Designing a minibinder against dihydroneopterin aldolase

The surface this binder covers on dihydroneopterin aldolase from Rhodospirillales has two parts: a stretch of strand and loop with exposed backbone, and a helix face where basic side chains sit beside a leucine. The binder is a helical protein of 90 residues. Every structure and change in binding described here comes from computational prediction, with no experiment behind it.

Target sequence: MTSEKSAISGSQLTEQKLIVRDLTLSCNIGLTEEERLRPQRLKVNLELTLTPLPVLNDEIDETINYGILVKKVRNVCLQTKVKLLETLANDISETCFFDERIKAVHMRIEKLDRYPDVAGVGIEITRHRS

Starting binder: GLEALLDRVDALPEEYRRVLYSAVEGVHAARKRGKSPEQRREVLLEYAEDQIDDPEYRERGIELAEELFEALLEDMDRVVERVRERERQQ

In the starting model, the binder's second helix lies along target residues Asp22 to Asn28. Its third helix meets the target's Lys71, Arg74, Asn75 and Leu78, and its fifth reaches Arg38, Pro39 and Arg41. Each candidate is made from, and compared with, the best design so far, which I call the incumbent.

The first candidate, Y47E, is predicted to weaken binding sharply. The binder's Tyr47 rests against the target's Arg74 and Leu78, and with glutamate there the model cannot place the binder reliably. A carboxylate might seem a good partner for arginine, but it is probably a poor neighbor for the leucine.

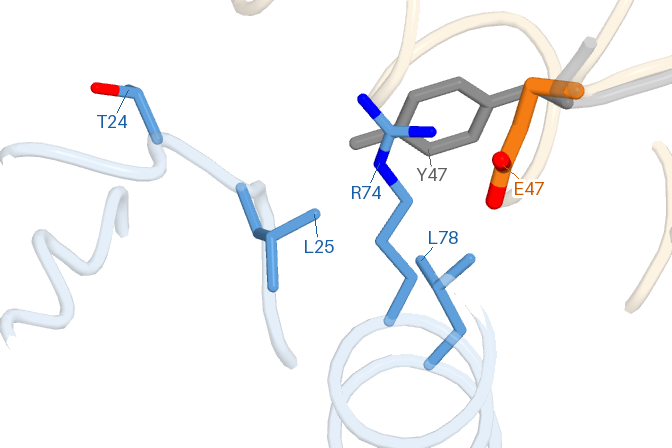
Y47E near target Thr24, Leu25, Arg74 and Leu78, with the old side chain gray, the new one orange and target residues blue. Here and below, any dashes link polar atoms that lie close in one sampled model; the discussion ignores those that don't recur across predictions.

R33G+E46Y is computed to be highly unfavorable, leaving no trustworthy docked structure. The binder's Arg33 hydrogen-bonds to the target's Asp22 backbone and Thr24, while its Glu46 forms a salt bridge with the target's Arg74. Glycine has no side chain to offer and tyrosine has no charge, so either mutation could be responsible.

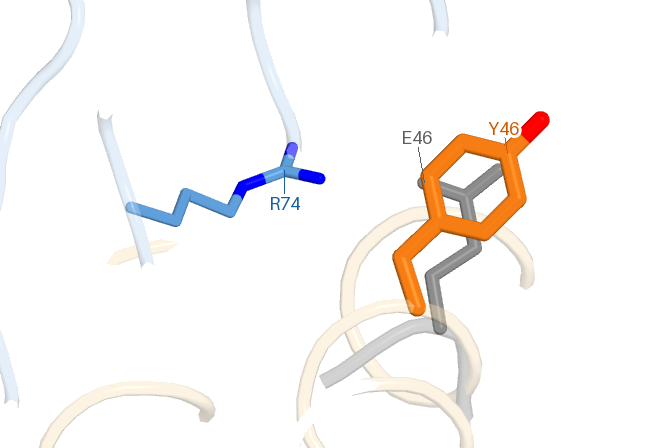
E46Y beside target Arg74.

Y47N is predicted to be neutral. The asparagine still touches the target's Arg74 but no longer Leu78. Elsewhere, binder Arg18 leaves target Asn28, and binder Ser22 loses its hydrogen bond to the side chain of target Ser26. The ring is evidently dispensable, which suggests that glutamate's problem at this position is its charge.

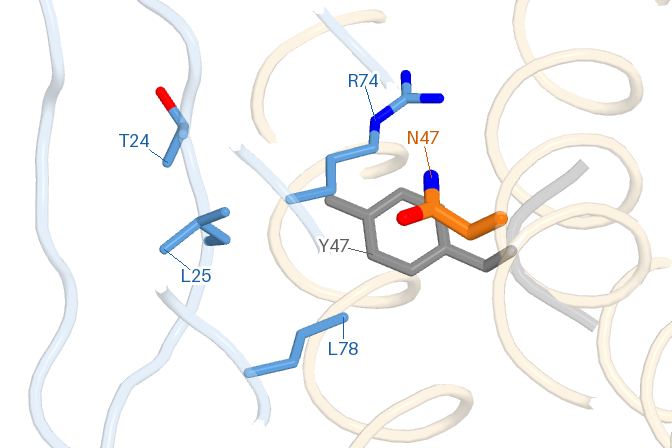
Y47N with target Thr24, Leu25, Arg74 and Leu78.

D50S+E87Q is predicted to be strongly deleterious, and the binder's placement becomes uncertain. In the incumbent, Asp50 lies against the target's Lys71 and Glu87 against Pro39. Both mutations remove negative charge facing a basic surface, a plausible cause, though their effects cannot be separated.

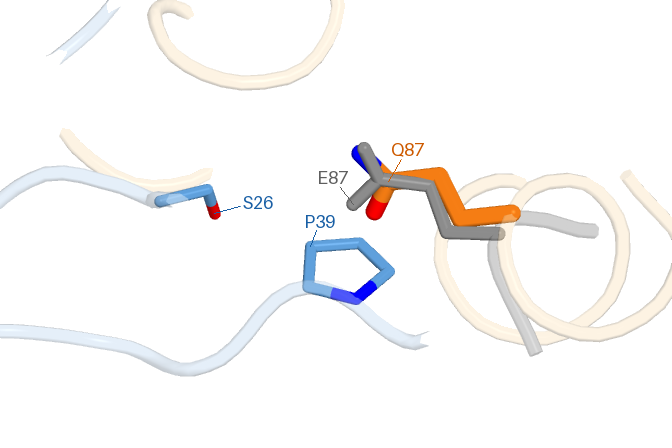
E87Q near target Ser26 and Pro39.

Q90V leaves predicted binding about the same. The binder's last residue only grazes the target's Leu37 as glutamine and makes no lasting contact as valine, so little is at stake.

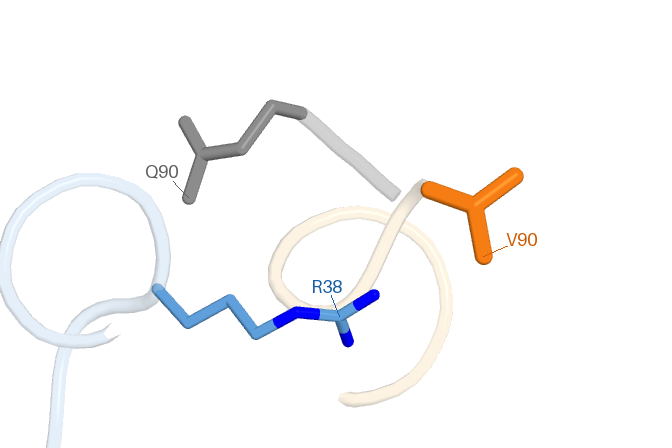
Q90V near target Arg38, with the old binder superimposed on the new pose.

R33Y+E46Q is computed to be neutral. Tyr33 reproduces the arginine's contacts with the target's Asp22 and Thr24, and Gln46 replaces the salt bridge to Arg74 with a hydrogen bond. Hydrogen bonds from binder Ser22 to target Ser26 and from binder Gln51 to target Asn75 disappear. In this pairing, at least, uncharged hydrogen-bonding groups can stand in for both charged residues.

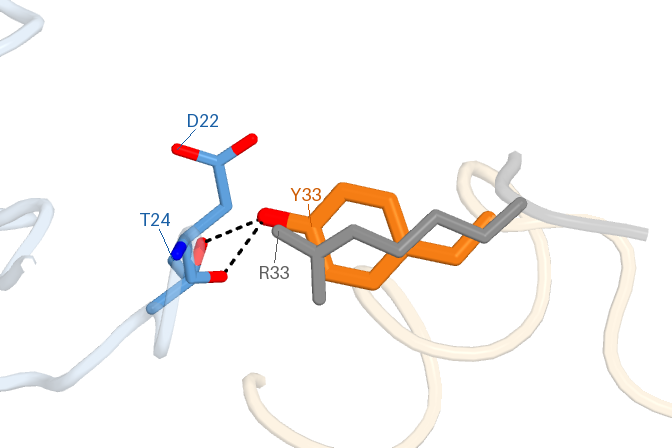
R33Y with target Asp22 and Thr24.

K32E+R33Q is predicted to strengthen binding greatly, and it becomes the incumbent. Binder position 32 has no persistent target contact before or after. Gln33 keeps the hydrogen bond to the Asp22 backbone but gives up the arginine's other contacts with Asp22 and Thr24. Elsewhere, the binder's Val19, Glu25 and Arg88 gain packing against the target's Leu78, Ser26 and Arg38, respectively, while binder Arg18 leaves Asn28 and binder Ser22 stops hydrogen-bonding to Ser26.

These contacts do not readily explain so large a gain. Both mutations make the binder more negative, which may suit this basic patch, but neither can be credited alone.

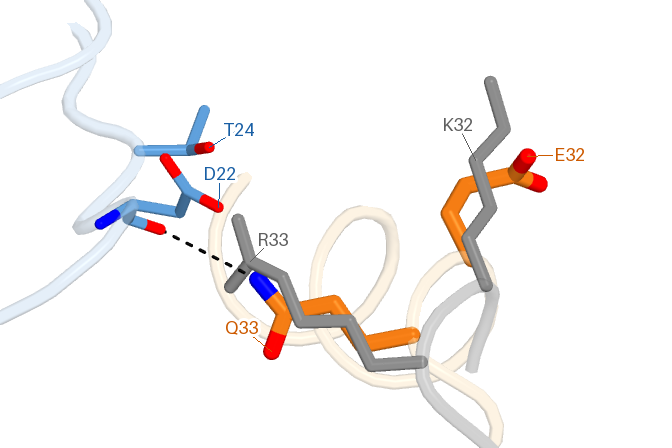
R33Q and K32E, with target Asp22 and Thr24.

E14D+E25Q is predicted to be deleterious. Binder position 14 stays clear of the target, and Gln25 lies against the target's Ser26 as the glutamate does. The binder's Arg18 switches its backbone hydrogen bond from target Ser26 to Leu78. Losing an acid near the target's Arg41 could be the cost, although E14D may contribute too.

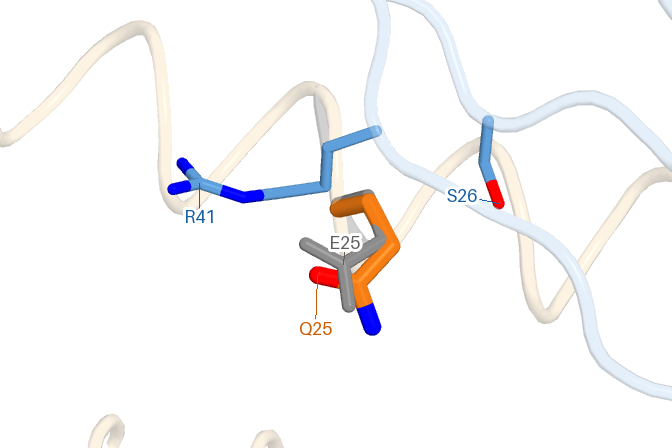
E25Q near target Ser26 and Arg41.

Q51F is computed to be favorable and takes over as the incumbent. The binder's Gln51 touches the target's Asn75 and Leu78, and phenylalanine keeps those contacts while extending to Lys71 and Arg74. Lysine and arginine have long hydrocarbon stems, which together with the leucine likely make a good seat for a flat, nonpolar ring.

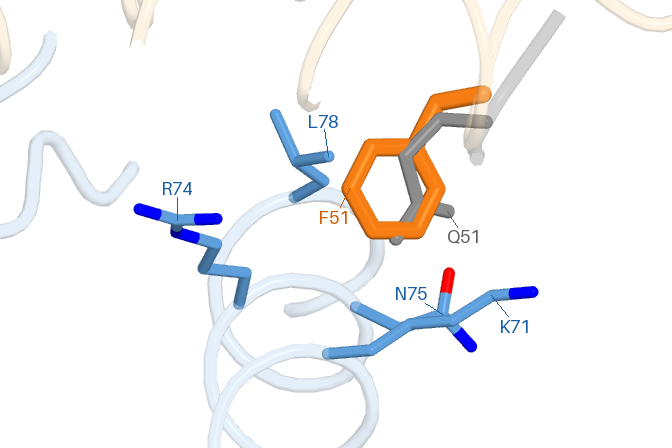
Q51F among target Lys71, Arg74, Asn75 and Leu78.

E25K is predicted to weaken binding. In this incumbent, the binder's Glu25 contacts the target's Ser26 and Arg41. Lysine stays against Ser26 and even hydrogen-bonds to it, but loses Arg41. Together with the earlier candidate containing E25Q, this suggests that negative charge near the arginine is worth more than an added hydrogen bond.

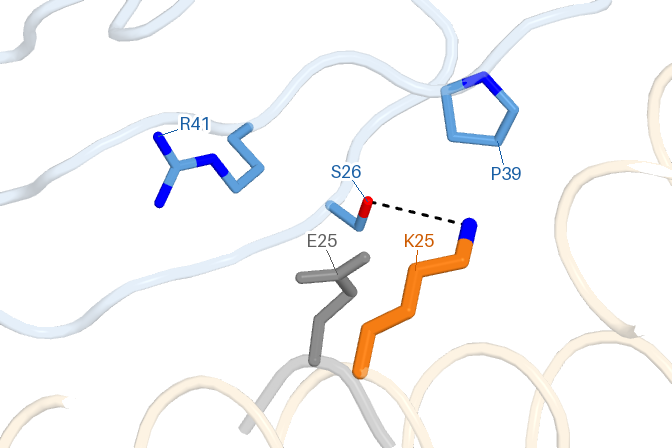
E25K with target Ser26, Pro39 and Arg41.

Y47R+E87A is computed to be very unfavorable, with no dependable binding pose. It replaces the tyrosine lying on the target's Arg74 and Leu78 and shortens the glutamate lying on Pro39. An arginine beside Arg74 may be repelled, but this candidate also shares the loss of Glu87 with D50S+E87Q, so the cause remains open.

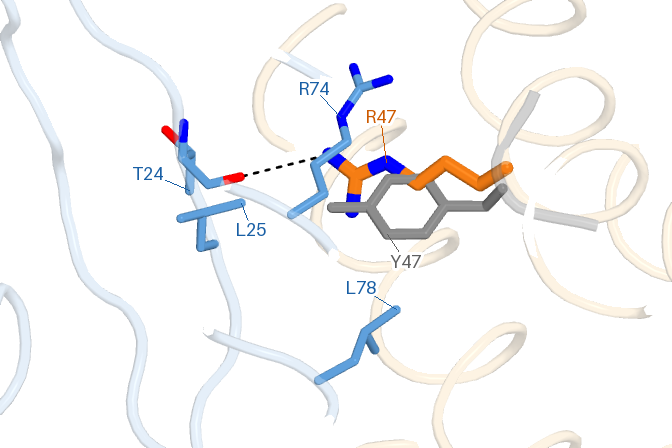
Y47R near target Thr24, Leu25, Arg74 and Leu78.

R40Q is predicted to be neutral. Neither side chain at this position in the binder's third helix engages the target, and removing a positive charge here brings no evident benefit.

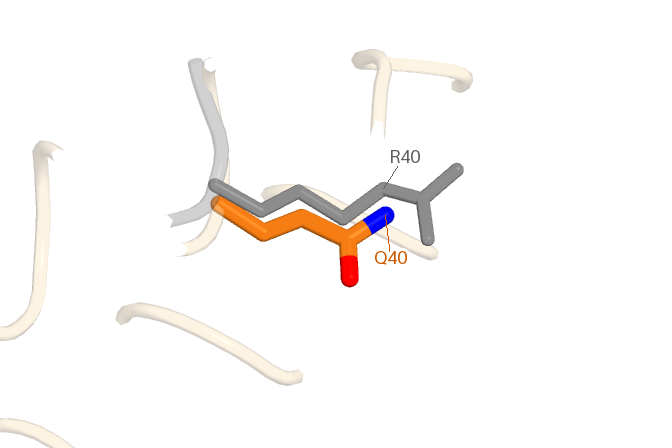
R40Q, with no target residue close enough to draw.

For E59R, the computed effect is also neutral. This position, in the binder's fourth helix, stays away from the target with either residue. Since even a charge reversal is tolerated, the location of a charge seems to matter more than the binder's net charge.

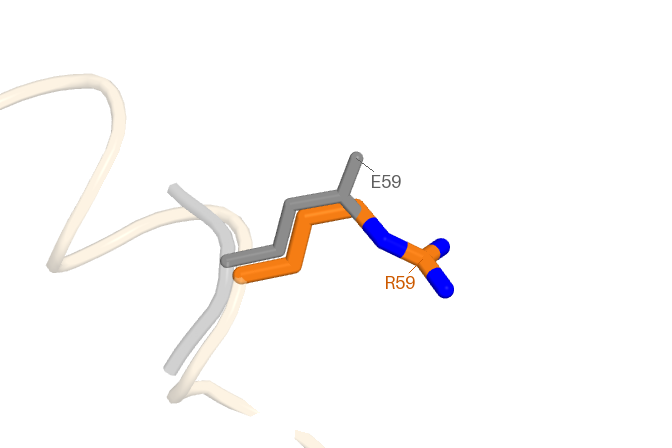
E59R, with no target residue within drawing range.

F51W is predicted to be deleterious. Tryptophan retains the phenylalanine's contacts with the target's Lys71, Asn75 and Leu78 but loses Arg74. The larger ring presumably fits this site less well, so extra nonpolar bulk does not automatically help.

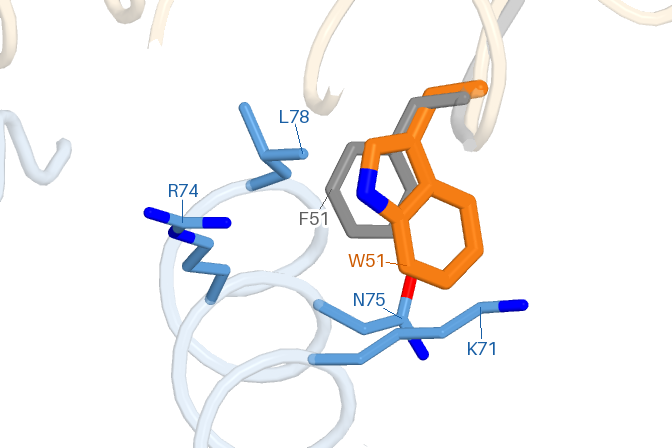
F51W among target Lys71, Arg74, Asn75 and Leu78.

E46R+D50P is predicted to weaken binding severely, and the model finds no convincing complex. The binder's salt-bridge partner for target Arg74 becomes a like charge, and the aspartate against target Lys71 becomes a proline within a helix. Repulsion, helix distortion or both could account for the result.

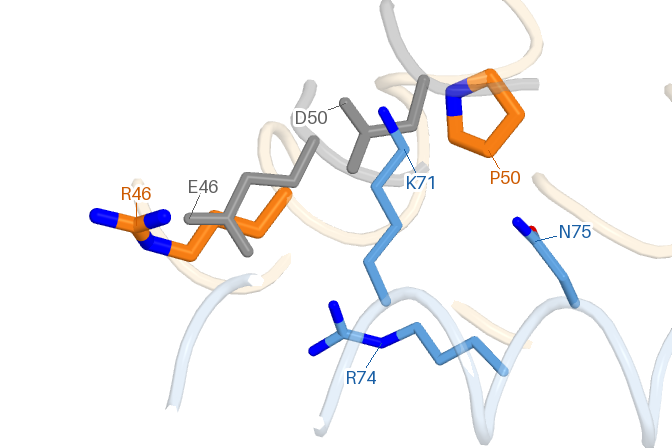
E46R and D50P facing target Lys71, Arg74 and Asn75.

Q33N+Y47E is computed to be strongly unfavorable, again without a reliable pose. The shorter asparagine might not reach the target's Asp22 backbone as Gln33 does, and glutamate displaces the tyrosine on Arg74 and Leu78. Y47E alone has a similarly large effect on the starting design, so this says little about Asn33.

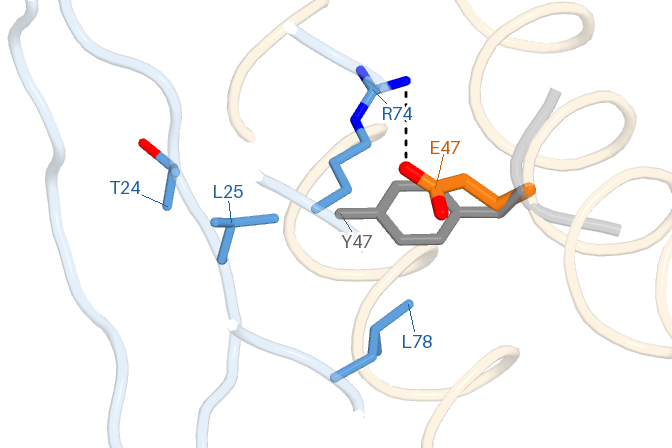
Y47E with target Thr24, Leu25, Arg74 and Leu78.

The best design overall carries K32E+R33Q+Q51F. It is predicted to bind far better than the start, and its interface is modelled with confidence.

Final binder: GLEALLDRVDALPEEYRRVLYSAVEGVHAAREQGKSPEQRREVLLEYAEDFIDDPEYRERGIELAEELFEALLEDMDRVVERVRERERQQ

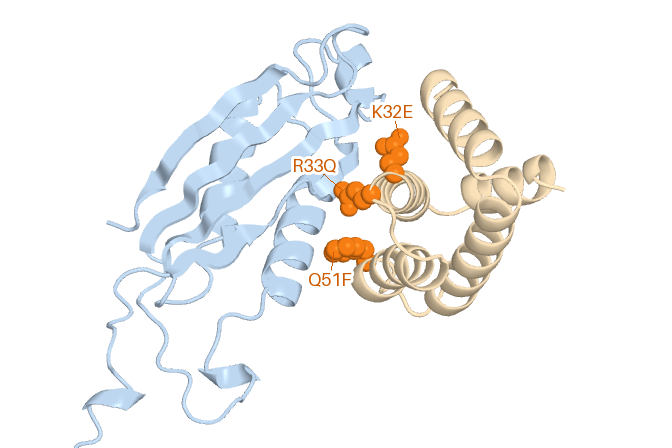
The final complex, with the target pale blue, the binder pale orange and side chains that differ from the start as orange spheres.

On the target's helix, the predictions favor phenylalanine at binder position 51, over glutamine or tryptophan, to cover Lys71, Arg74, Asn75 and Leu78. Beside it they favor an uncharged residue at 47, where tyrosine and asparagine both serve. The binder's Val19 adds packing on Leu78, while Glu46 and Asp50 face Arg74 and Lys71. Glutamine appears able to substitute at 46, at least alongside Tyr33.

Along the strand and loops, the predictions favor glutamate at binder position 25, near the target's Arg41, and a side chain at 33 that can hydrogen-bond to the Asp22 backbone, with Gln33 plus Glu32 the best combination tried. Binder Ala29, Glu87 and Arg88 rest on target Thr24, Pro39 and Arg38, while positions 40, 59 and 90 tolerate the changes tried.

The clearest things to avoid are glutamate at 47, lysine at 25 and tryptophan at 51. Arginine at 46 or 47, glycine at 33, proline at 50 and removing the acid at 50 or 87 also look risky, though that evidence comes only from paired mutations.